The starting design was a 114-residue nanobody (VHH) modelled against a LytR/AlgR family response regulator transcription factor from Flavihumibacter fluvii, possibly a single domain of that protein. It sat mainly on the target's β-strands. All structures and outcomes described here were model predictions rather than experimental results.

Target: MLQEHIFFNAEKHLARIRIADIMFVESKHRHVHIFCTDNVWDLRMSLDQLQTKLPSSMFVRIHRSYLVALQHITFYMDSVVHLGDFELPVQHGKVNEFKDAIDIINRERRNRSKLLSKYKKL

Starting binder: QVQLVESGGGLVQAGGSLRLSCAASGSISSDSLRGWYRQAPGKQRELVAAISSRGHALYADSVKGRFTLSRDNAKNTVYLQMNSLKPEDTAVYYCNVYSGDNYWGQGTQVTVSS

This is the structural model for those sequences.
């Protein structure tokens, strides 16, 4: 069964984040910033810890500092992932893992001519 | 202890521009999430824009394409460039920093006349 929400304490209340609304997560030091479609959240935890609480089929680690939601990716070119207006770098050693995650999603449509046209659209 | 000082508000005609500044003082991490909220009379405070330490910014739909949020970590300051202003942008604008807790400025009035 797929998890639909995560919960955390925010100031003086329990906050709920819909997993489907998460576009990407950015980390620095001991904090993560969870970029959702309509809000950004700050949590004191590591990106590794947060990644274990999210469905592994819906997210891919593209950088030591970035975890991205596959359903929100709009474009990929030159080792840069686009999520709407956001542009995030894919770390050198993670390009193959990223391409495998995308390839799984689009496998049944791939052929040589479609691959060329799809790279511009992702 | 964090203190936030907003500046740059004022009266401007529709279609005009303003640039808001928020200078932070005290012990504040360069990793903090920074943002701007606004509150019009009789309305709830709403998010305008937020920017992470790495420079990624999320904007409210009502201001996308018109407002640009930026930060200068060396000056411990964030800026909100507001272009193509509309009367519905009239509000008190509050600077916000999240650094273990939420910190708020006292607000700066922006008034857009038709």
């Amino acid at each position: 069964m797929l998890q639909e929400h995560i919960f955390f304490n925010a100031e003086k209340h329990l906050a709920r984040i819909r997993i489907a609304d998460i576009m990407f997560v950015e980390s620095k030091h001991r904090h993560v910033h969870i970029f959702c479609t309509d809000n950004v959240w700050d949590l004191r935890m590591s990106l590794d810890q947060l990644q274990t609480k999210l469905p592994s089929s819906m997210f891919v680690r593209i950088h030591r500092s970035y975890l991205v939601a596959l359903q929100h990716i709009t474009f990929y070119m030159d080792s840069v992932v686009h999520l709407g207006d956001f542009e995030l770098p894919v770390q050198h050693g993670k390009v193959n893992e990223f391409k495998d995650a995308i390839d799984i999603i689009n496998r049944e449509r791939r052929n040589r001519s479609k691959l060329l046209s799809k790279y511009k659209k992702l | 202890q964090v203190q936030l000082v907003e500046s740059g508000g004022g009266l401007v005609q529709a279609g005009g521009s303003l640039r808001l500044s928020c200078a932070a003082s005290g012990s504040i991490s360069s990793d903090s999430l920074r943002g701007w909220y606004r509150q019009a009379p009789g309305k709830q405070r709403e998010l305008v824009a937020a920017i992470s330490s790495r420079g990624h910014a999320l904007y409210a739909d009502s201001v996308k394409g018109r407002f640009t949020l930026s930060r200068d970590n060396a000056k411990n300051t964030v800026y909100l460039q507001m272009n193509s202003l509309k009367p519905e942008d009239t509000a008190v604008y509050y600077c916000n920093v999240y650094s273990g807790d939420n910190y708020w400025g006292q607000g700066t009035q922006v008034t857009v006349s038709s």

Residues were numbered sequentially along each chain, not by an antibody scheme. In the binder's CDR1, Asp31 formed a salt bridge with target Lys28 and a hydrogen bond with target His29, while Leu33 rested on target His33 and Val40. In CDR2, Ser52, Arg54 and His56 surrounded target Glu26, and Leu58 lay near target Phe35 and Phe86. In CDR3, Tyr98 met target Asp42 and Asn102 met target Glu11. Each mutant was compared with the parent sequence, the best design up to that point.

The first mutant carried H56I. Binder His56 had nestled among target Phe24, Phe35, Tyr66, Phe86 and Leu88 and hydrogen-bonded to Glu26. The variant's predicted affinity for the target decreased sharply, and no reliable pose emerged. Isoleucine probably suited the site poorly because it lacks both a flat ring and a hydrogen-bond donor.

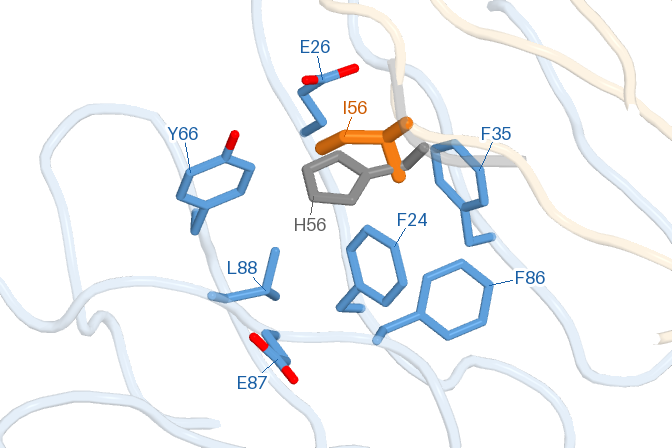
H56I near target Phe24, Glu26, Phe35 and Tyr66, with the old side chain in gray, the new one in orange and target residues in blue. The close-ups each come from a single predicted structure, whose polar contacts are dashed; some don't hold up in repeat predictions, and the text doesn't count them.

H56Y placed a larger ring in the same aromatic pocket. Following this change, predicted binding was greatly reduced, and the binder could not be placed with confidence. Tyrosine's hydroxyl lies farther out than histidine's nitrogens, so it may have been unable to fit the pocket and engage target Glu26 at once.

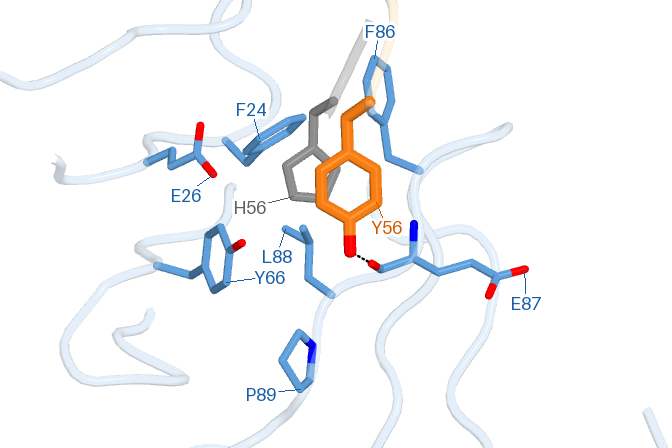
H56Y near target Phe24, Glu26, Tyr66 and Phe86.

S52G removed a binder side chain that hydrogen-bonded to target Glu26 and touched Phe35. The change was roughly neutral for predicted binding, and the parent sequence was kept. The binder adopted a different pose, with Gly52 only grazing target Asp100 and Ile104, so the result did not show that the serine was dispensable at the original site.

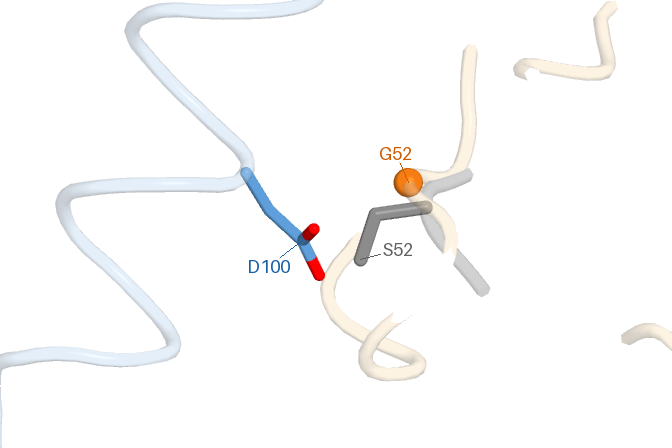
S52G near target Asp100, with the parent binder superimposed on the new pose.

The next mutant combined S32D, L33I, R54K and H56F. Binder Ser32 had brushed target His33, Leu33 had covered His33 and Val40, and His56 had filled the aromatic pocket. Binder Arg54 had lain against target Glu26 and Tyr66, hydrogen-bonding to Ser65 and the Ser27 backbone. The combination was predicted to be strongly affinity-reducing and gave no dependable pose. Lysine and phenylalanine may have weakened the polar network around target Glu26, but no single change could be blamed.

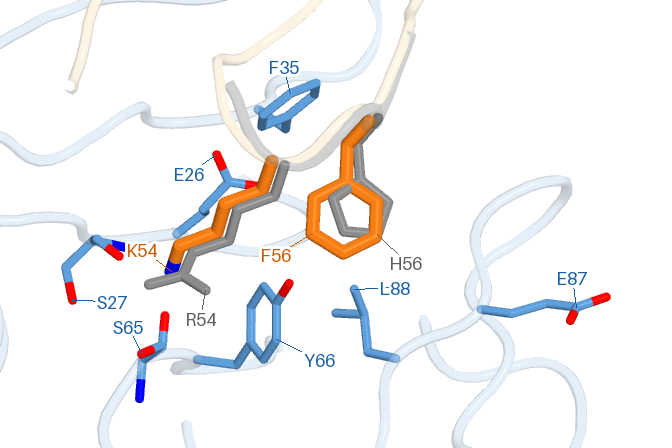
H56F and R54K near target Glu26, Ser27, Ser65 and Tyr66, with the mutant superimposed on the parent's pose.

L33F enlarged the binder residue resting on target His33 and Val40. The variant's computed affinity fell steeply, and its placement became uncertain. A rigid ring may have been too bulky for the space that leucine occupied.

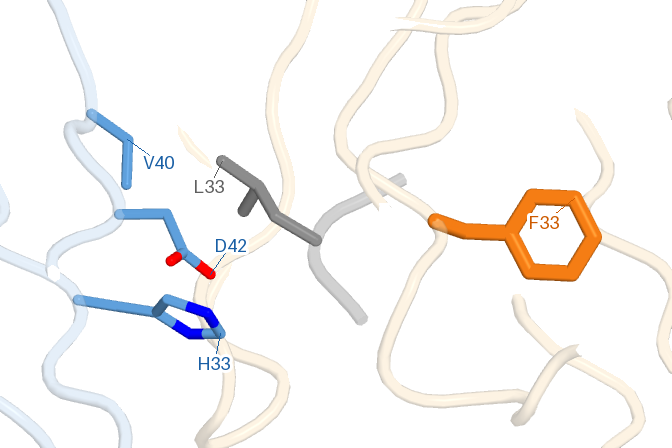
L33F near target His33, Val40 and Asp42, overlaid on the parent's pose.

S53K lengthened a CDR2 residue that had only skimmed target Glu26 and Lys28. After this change, predicted binding was reduced. The binder moved to another pose, in which Lys53 had no lasting contact with the target. A positive charge near target Lys28 may have disfavored the original arrangement.

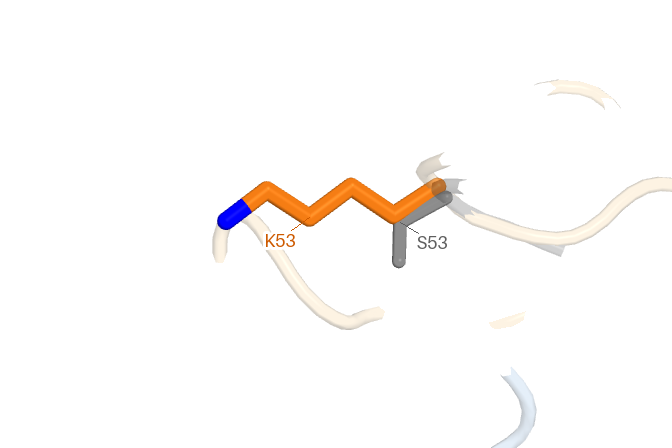
S53K with the parent binder superimposed on the new pose, where no target residue was close enough to draw.

A50H altered a small CDR2 residue in marginal contact with target Val40. The change hurt predicted binding badly and left no credible pose. The alanine's light contact may have concealed a tight space with no room for an imidazole ring.

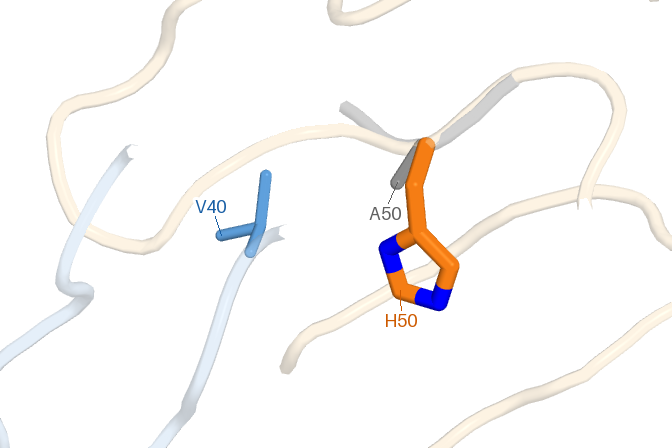
A50H near target Val40, overlaid on the parent's pose.

S32R, S52V, S53G and L58F were tested together. Binder Ser32 and Ser53 had been peripheral, Ser52 had bonded to target Glu26, and Leu58 had contacted target Phe35, Asp38, Asn39, Val40 and Phe86. In the modelled complex, the set was strongly affinity-reducing, and the binder found no well-defined position. Loss of the Ser52 hydroxyl and crowding at position 58 were plausible causes, but could not be separated from the other changes.

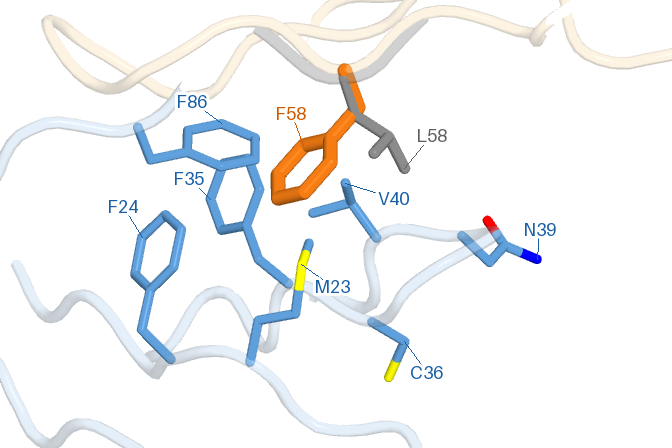
L58F near target Phe35, Asn39, Val40 and Phe86, overlaid on the parent's pose.

N102Q added a methylene group to the CDR3 residue that touched and hydrogen-bonded to target Glu11. The variant's predicted affinity increased, and it became the parent sequence. Gln102 itself held no persistent target contact. However, binder Tyr98 now reached target Trp41, and backbone hydrogen bonds appeared between binder Gly100 and target Asp42 and between binder Asp31 and target His33. Releasing Glu11 may have let the loops settle more closely against the strands.

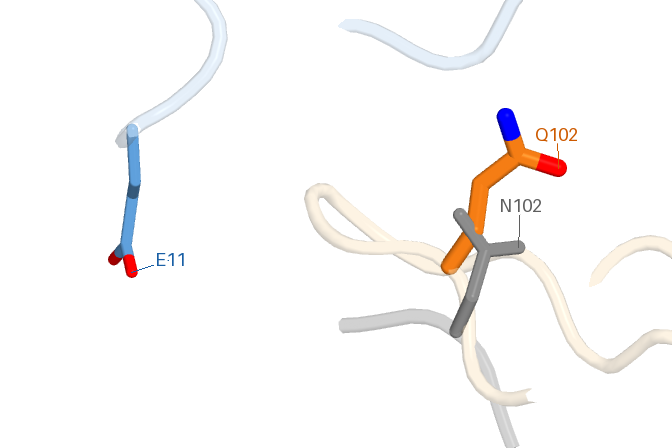
N102Q near target Glu11.

D31F, S53N, Y98F and G100L were introduced into this new parent. Binder Asp31 had engaged target Lys28, His29 and His33, Ser53 had been at the edge of the interface, Tyr98 had lain on target Trp41 and Asp42, and Gly100 had bonded to Asp42. Following these changes, predicted binding was greatly reduced. In an altered pose, binder Phe31 met target Val80 and Glu87, Phe98 met target Glu26 and Phe35, and Asn53 and Leu100 had no stable partners. Losing the salt bridge to target Lys28 may have contributed, although that change was not isolated.

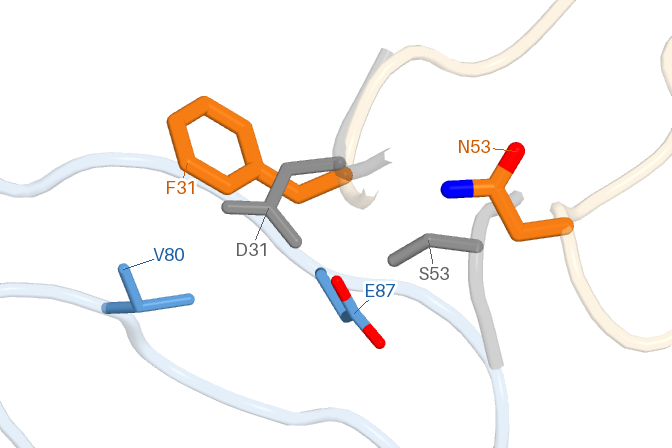
D31F and S53N with target Val80 and Glu87, the parent binder superimposed on the new pose.

H56I was then tested in the N102Q background, where binder His56 still occupied the aromatic pocket and bonded to target Glu26. The change severely hurt predicted binding. Ile56 stayed against target Phe24, Phe35, Tyr66 and Phe86 but lost Leu88 and the hydrogen bond. Binder Arg54 gained a salt bridge with target Glu26, while the Gly100 bond to target Asp42 disappeared. Hydrophobic contact alone apparently could not replace the histidine.

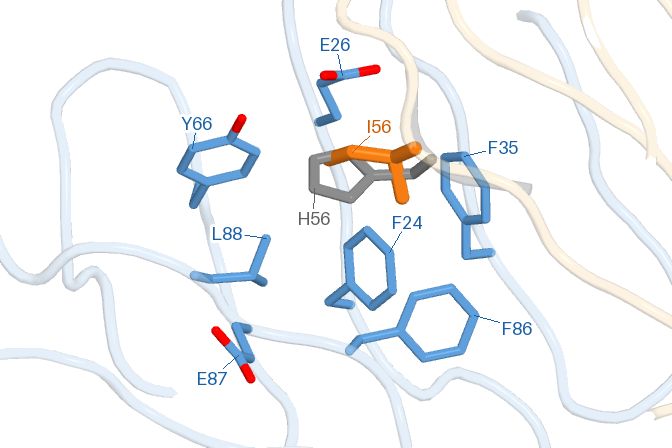
H56I near target Glu26, Phe35, Phe86 and Leu88.

L33Q put a polar side chain where binder Leu33 had covered target His33 and Val40. The variant was predicted to be strongly affinity-reducing, with no trustworthy pose. Together with L33F, this suggested that the site needed both the size and the nonpolar character of leucine.

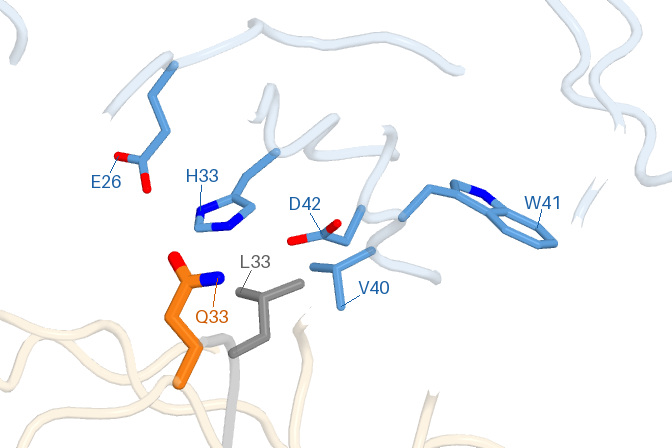
L33Q near target His33, Val40 and Asp42, overlaid on the parent's pose.

Y98D replaced the binder ring lying against target Trp41 and Asp42. The variant's predicted affinity was essentially maintained, and the change was not adopted. Asp98 gave up that packing and sat near the like charge of target Asp42. The contacts did not explain why this was tolerated.

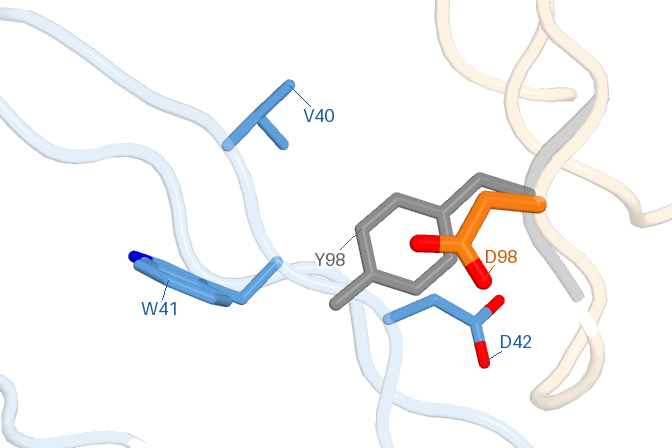
Y98D near target Val40, Trp41 and Asp42.

L58V shortened the binder side chain touching target Phe35, Asn39, Val40 and Phe86. With this change, modelled binding was reduced. Val58 picked up target Asp38 but no longer reached Phe86. Binder Lys64 gained a hydrogen bond to the target Thr37 backbone, but binder Asp61 approached the like-charged Asp38. Contacts from binder Asp31 to target His33, Ser52 to target Phe35 and Arg54 to target Ser65 were lost. The shorter side chain probably let the binder tilt toward the Thr37–Asn39 loop.

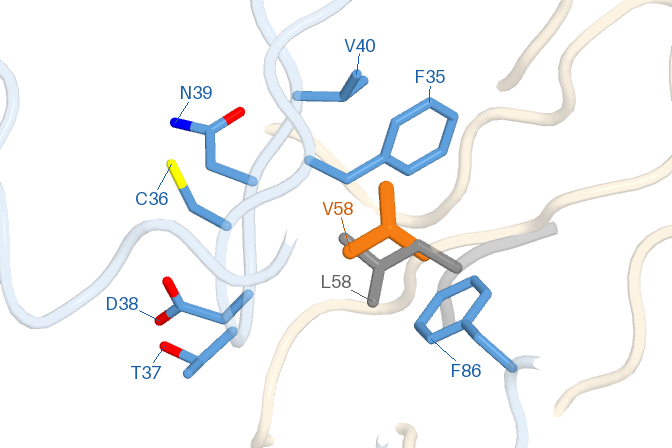
L58V near target Phe35, Asp38, Val40 and Phe86.

Another mutant combined S32A, Y98F, S99D and G100Y. Binder Ser32 had no consistent contact, Tyr98 lay on target Trp41 and Asp42, Ser99 grazed target His31 and Asp42, and Gly100 made its backbone bond to Asp42. Together the changes helped predicted binding, and the mutant became the parent sequence. Tyr100 kept the backbone bond and spread across target Glu11, Leu43 and Arg44. Phe98 retained the earlier packing, Ala32 remained free, and Asp99 sat close to the like-charged target Asp42. Binder Ser29 and Asp31 gained contacts with target His31, and Leu33 reached target Asp42, although Leu58 lost target Val40. The surface covered by Tyr100 was a plausible source of the gain, but its contribution was not tested alone.

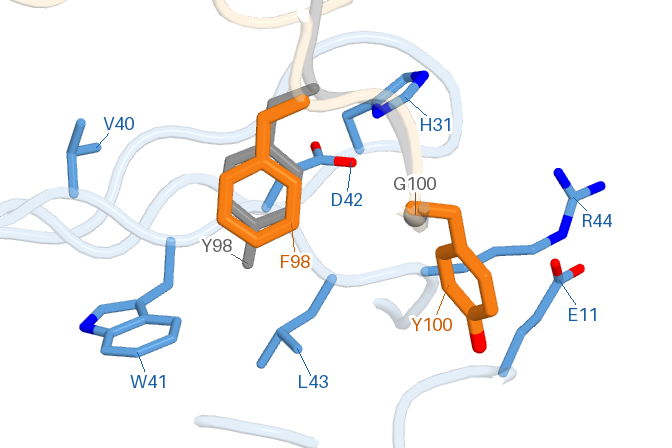
G100Y and Y98F near target Glu11, Trp41, Asp42, Leu43 and Arg44.

H56I was tried in this parent too, where binder His56 had the same pocket contacts and bond to target Glu26. The change was again predicted to be affinity-reducing, though less severely. Ile56 stayed in the pocket without engaging target Leu88 or Glu26. Salt bridges formed from binder Arg54 to target Glu26 and from Lys64 to target Asp85, while Arg54 lost target Tyr66 and Ser29 lost its bond to target His31. The remodelled CDR3 may have cushioned the loss of the histidine.

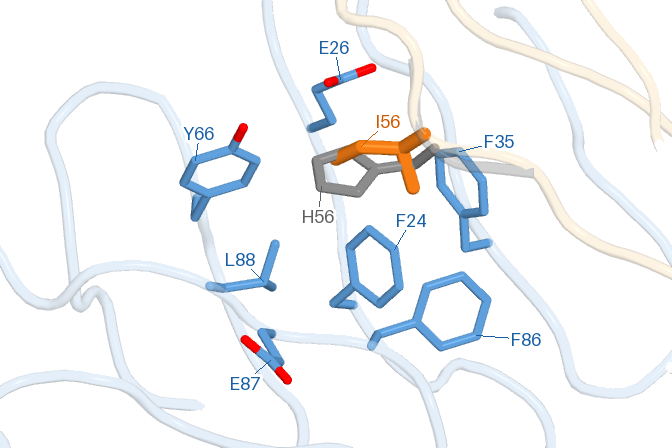
H56I near target Phe24, Glu26, Tyr66 and Leu88.

F98V replaced the binder ring that contacted target Trp41 and Asp42. The variant's predicted affinity decreased sharply. Val98 touched only Asp42. Binder Leu58 regained target Val40, but Ser29 and Asp31 lost target His31, and Leu33 lost target Asp42. Because aspartate had been tolerated here in an earlier parent, ring loss alone was an incomplete explanation. Valine's β-branching, or a greater need for the ring alongside Tyr100, may have unsettled the neighboring CDR1.

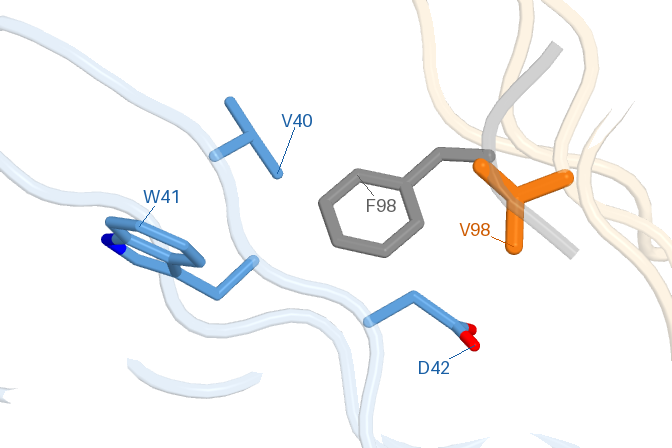
F98V near target Val40, Trp41 and Asp42.

The best design overall carried S32A, Y98F, S99D, G100Y and N102Q. It was predicted to bind far better than the starting design, with a confidently modelled interface that also included framework Tyr37 and Leu47 against target Asn39.

Final binder: QVQLVESGGGLVQAGGSLRLSCAASGSISSDALRGWYRQAPGKQRELVAAISSRGHALYADSVKGRFTLSRDNAKNTVYLQMNSLKPEDTAVYYCNVFDYDQYWGQGTQVTVSS

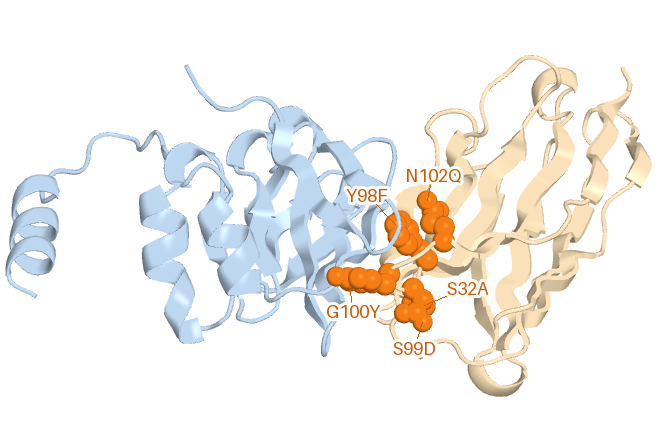
The final complex, with the target in pale blue, the binder in pale orange and side chains differing from the start as orange spheres.

Overall, the predictions favored a CDR2 that paired aromatic packing with hydrogen bonds around target Glu26. Histidine was preferred at binder position 56, supported by Ser52 and Arg54, with a small residue at 50 and a leucine at 58 long enough to reach target Phe86. In CDR1, they favored leucine at 33 over target His33 and Val40, and the best design retained Asp31 against target Lys28. In CDR3, they favored glutamine over asparagine at 102, a backbone bond to target Asp42 and, as part of a combined change, rings at 98 and 100 along target Trp41 to Arg44. The predictions argued against isoleucine or tyrosine at 56, phenylalanine or glutamine at 33, histidine at 50, lysine at 53, and valine at 58 or 98.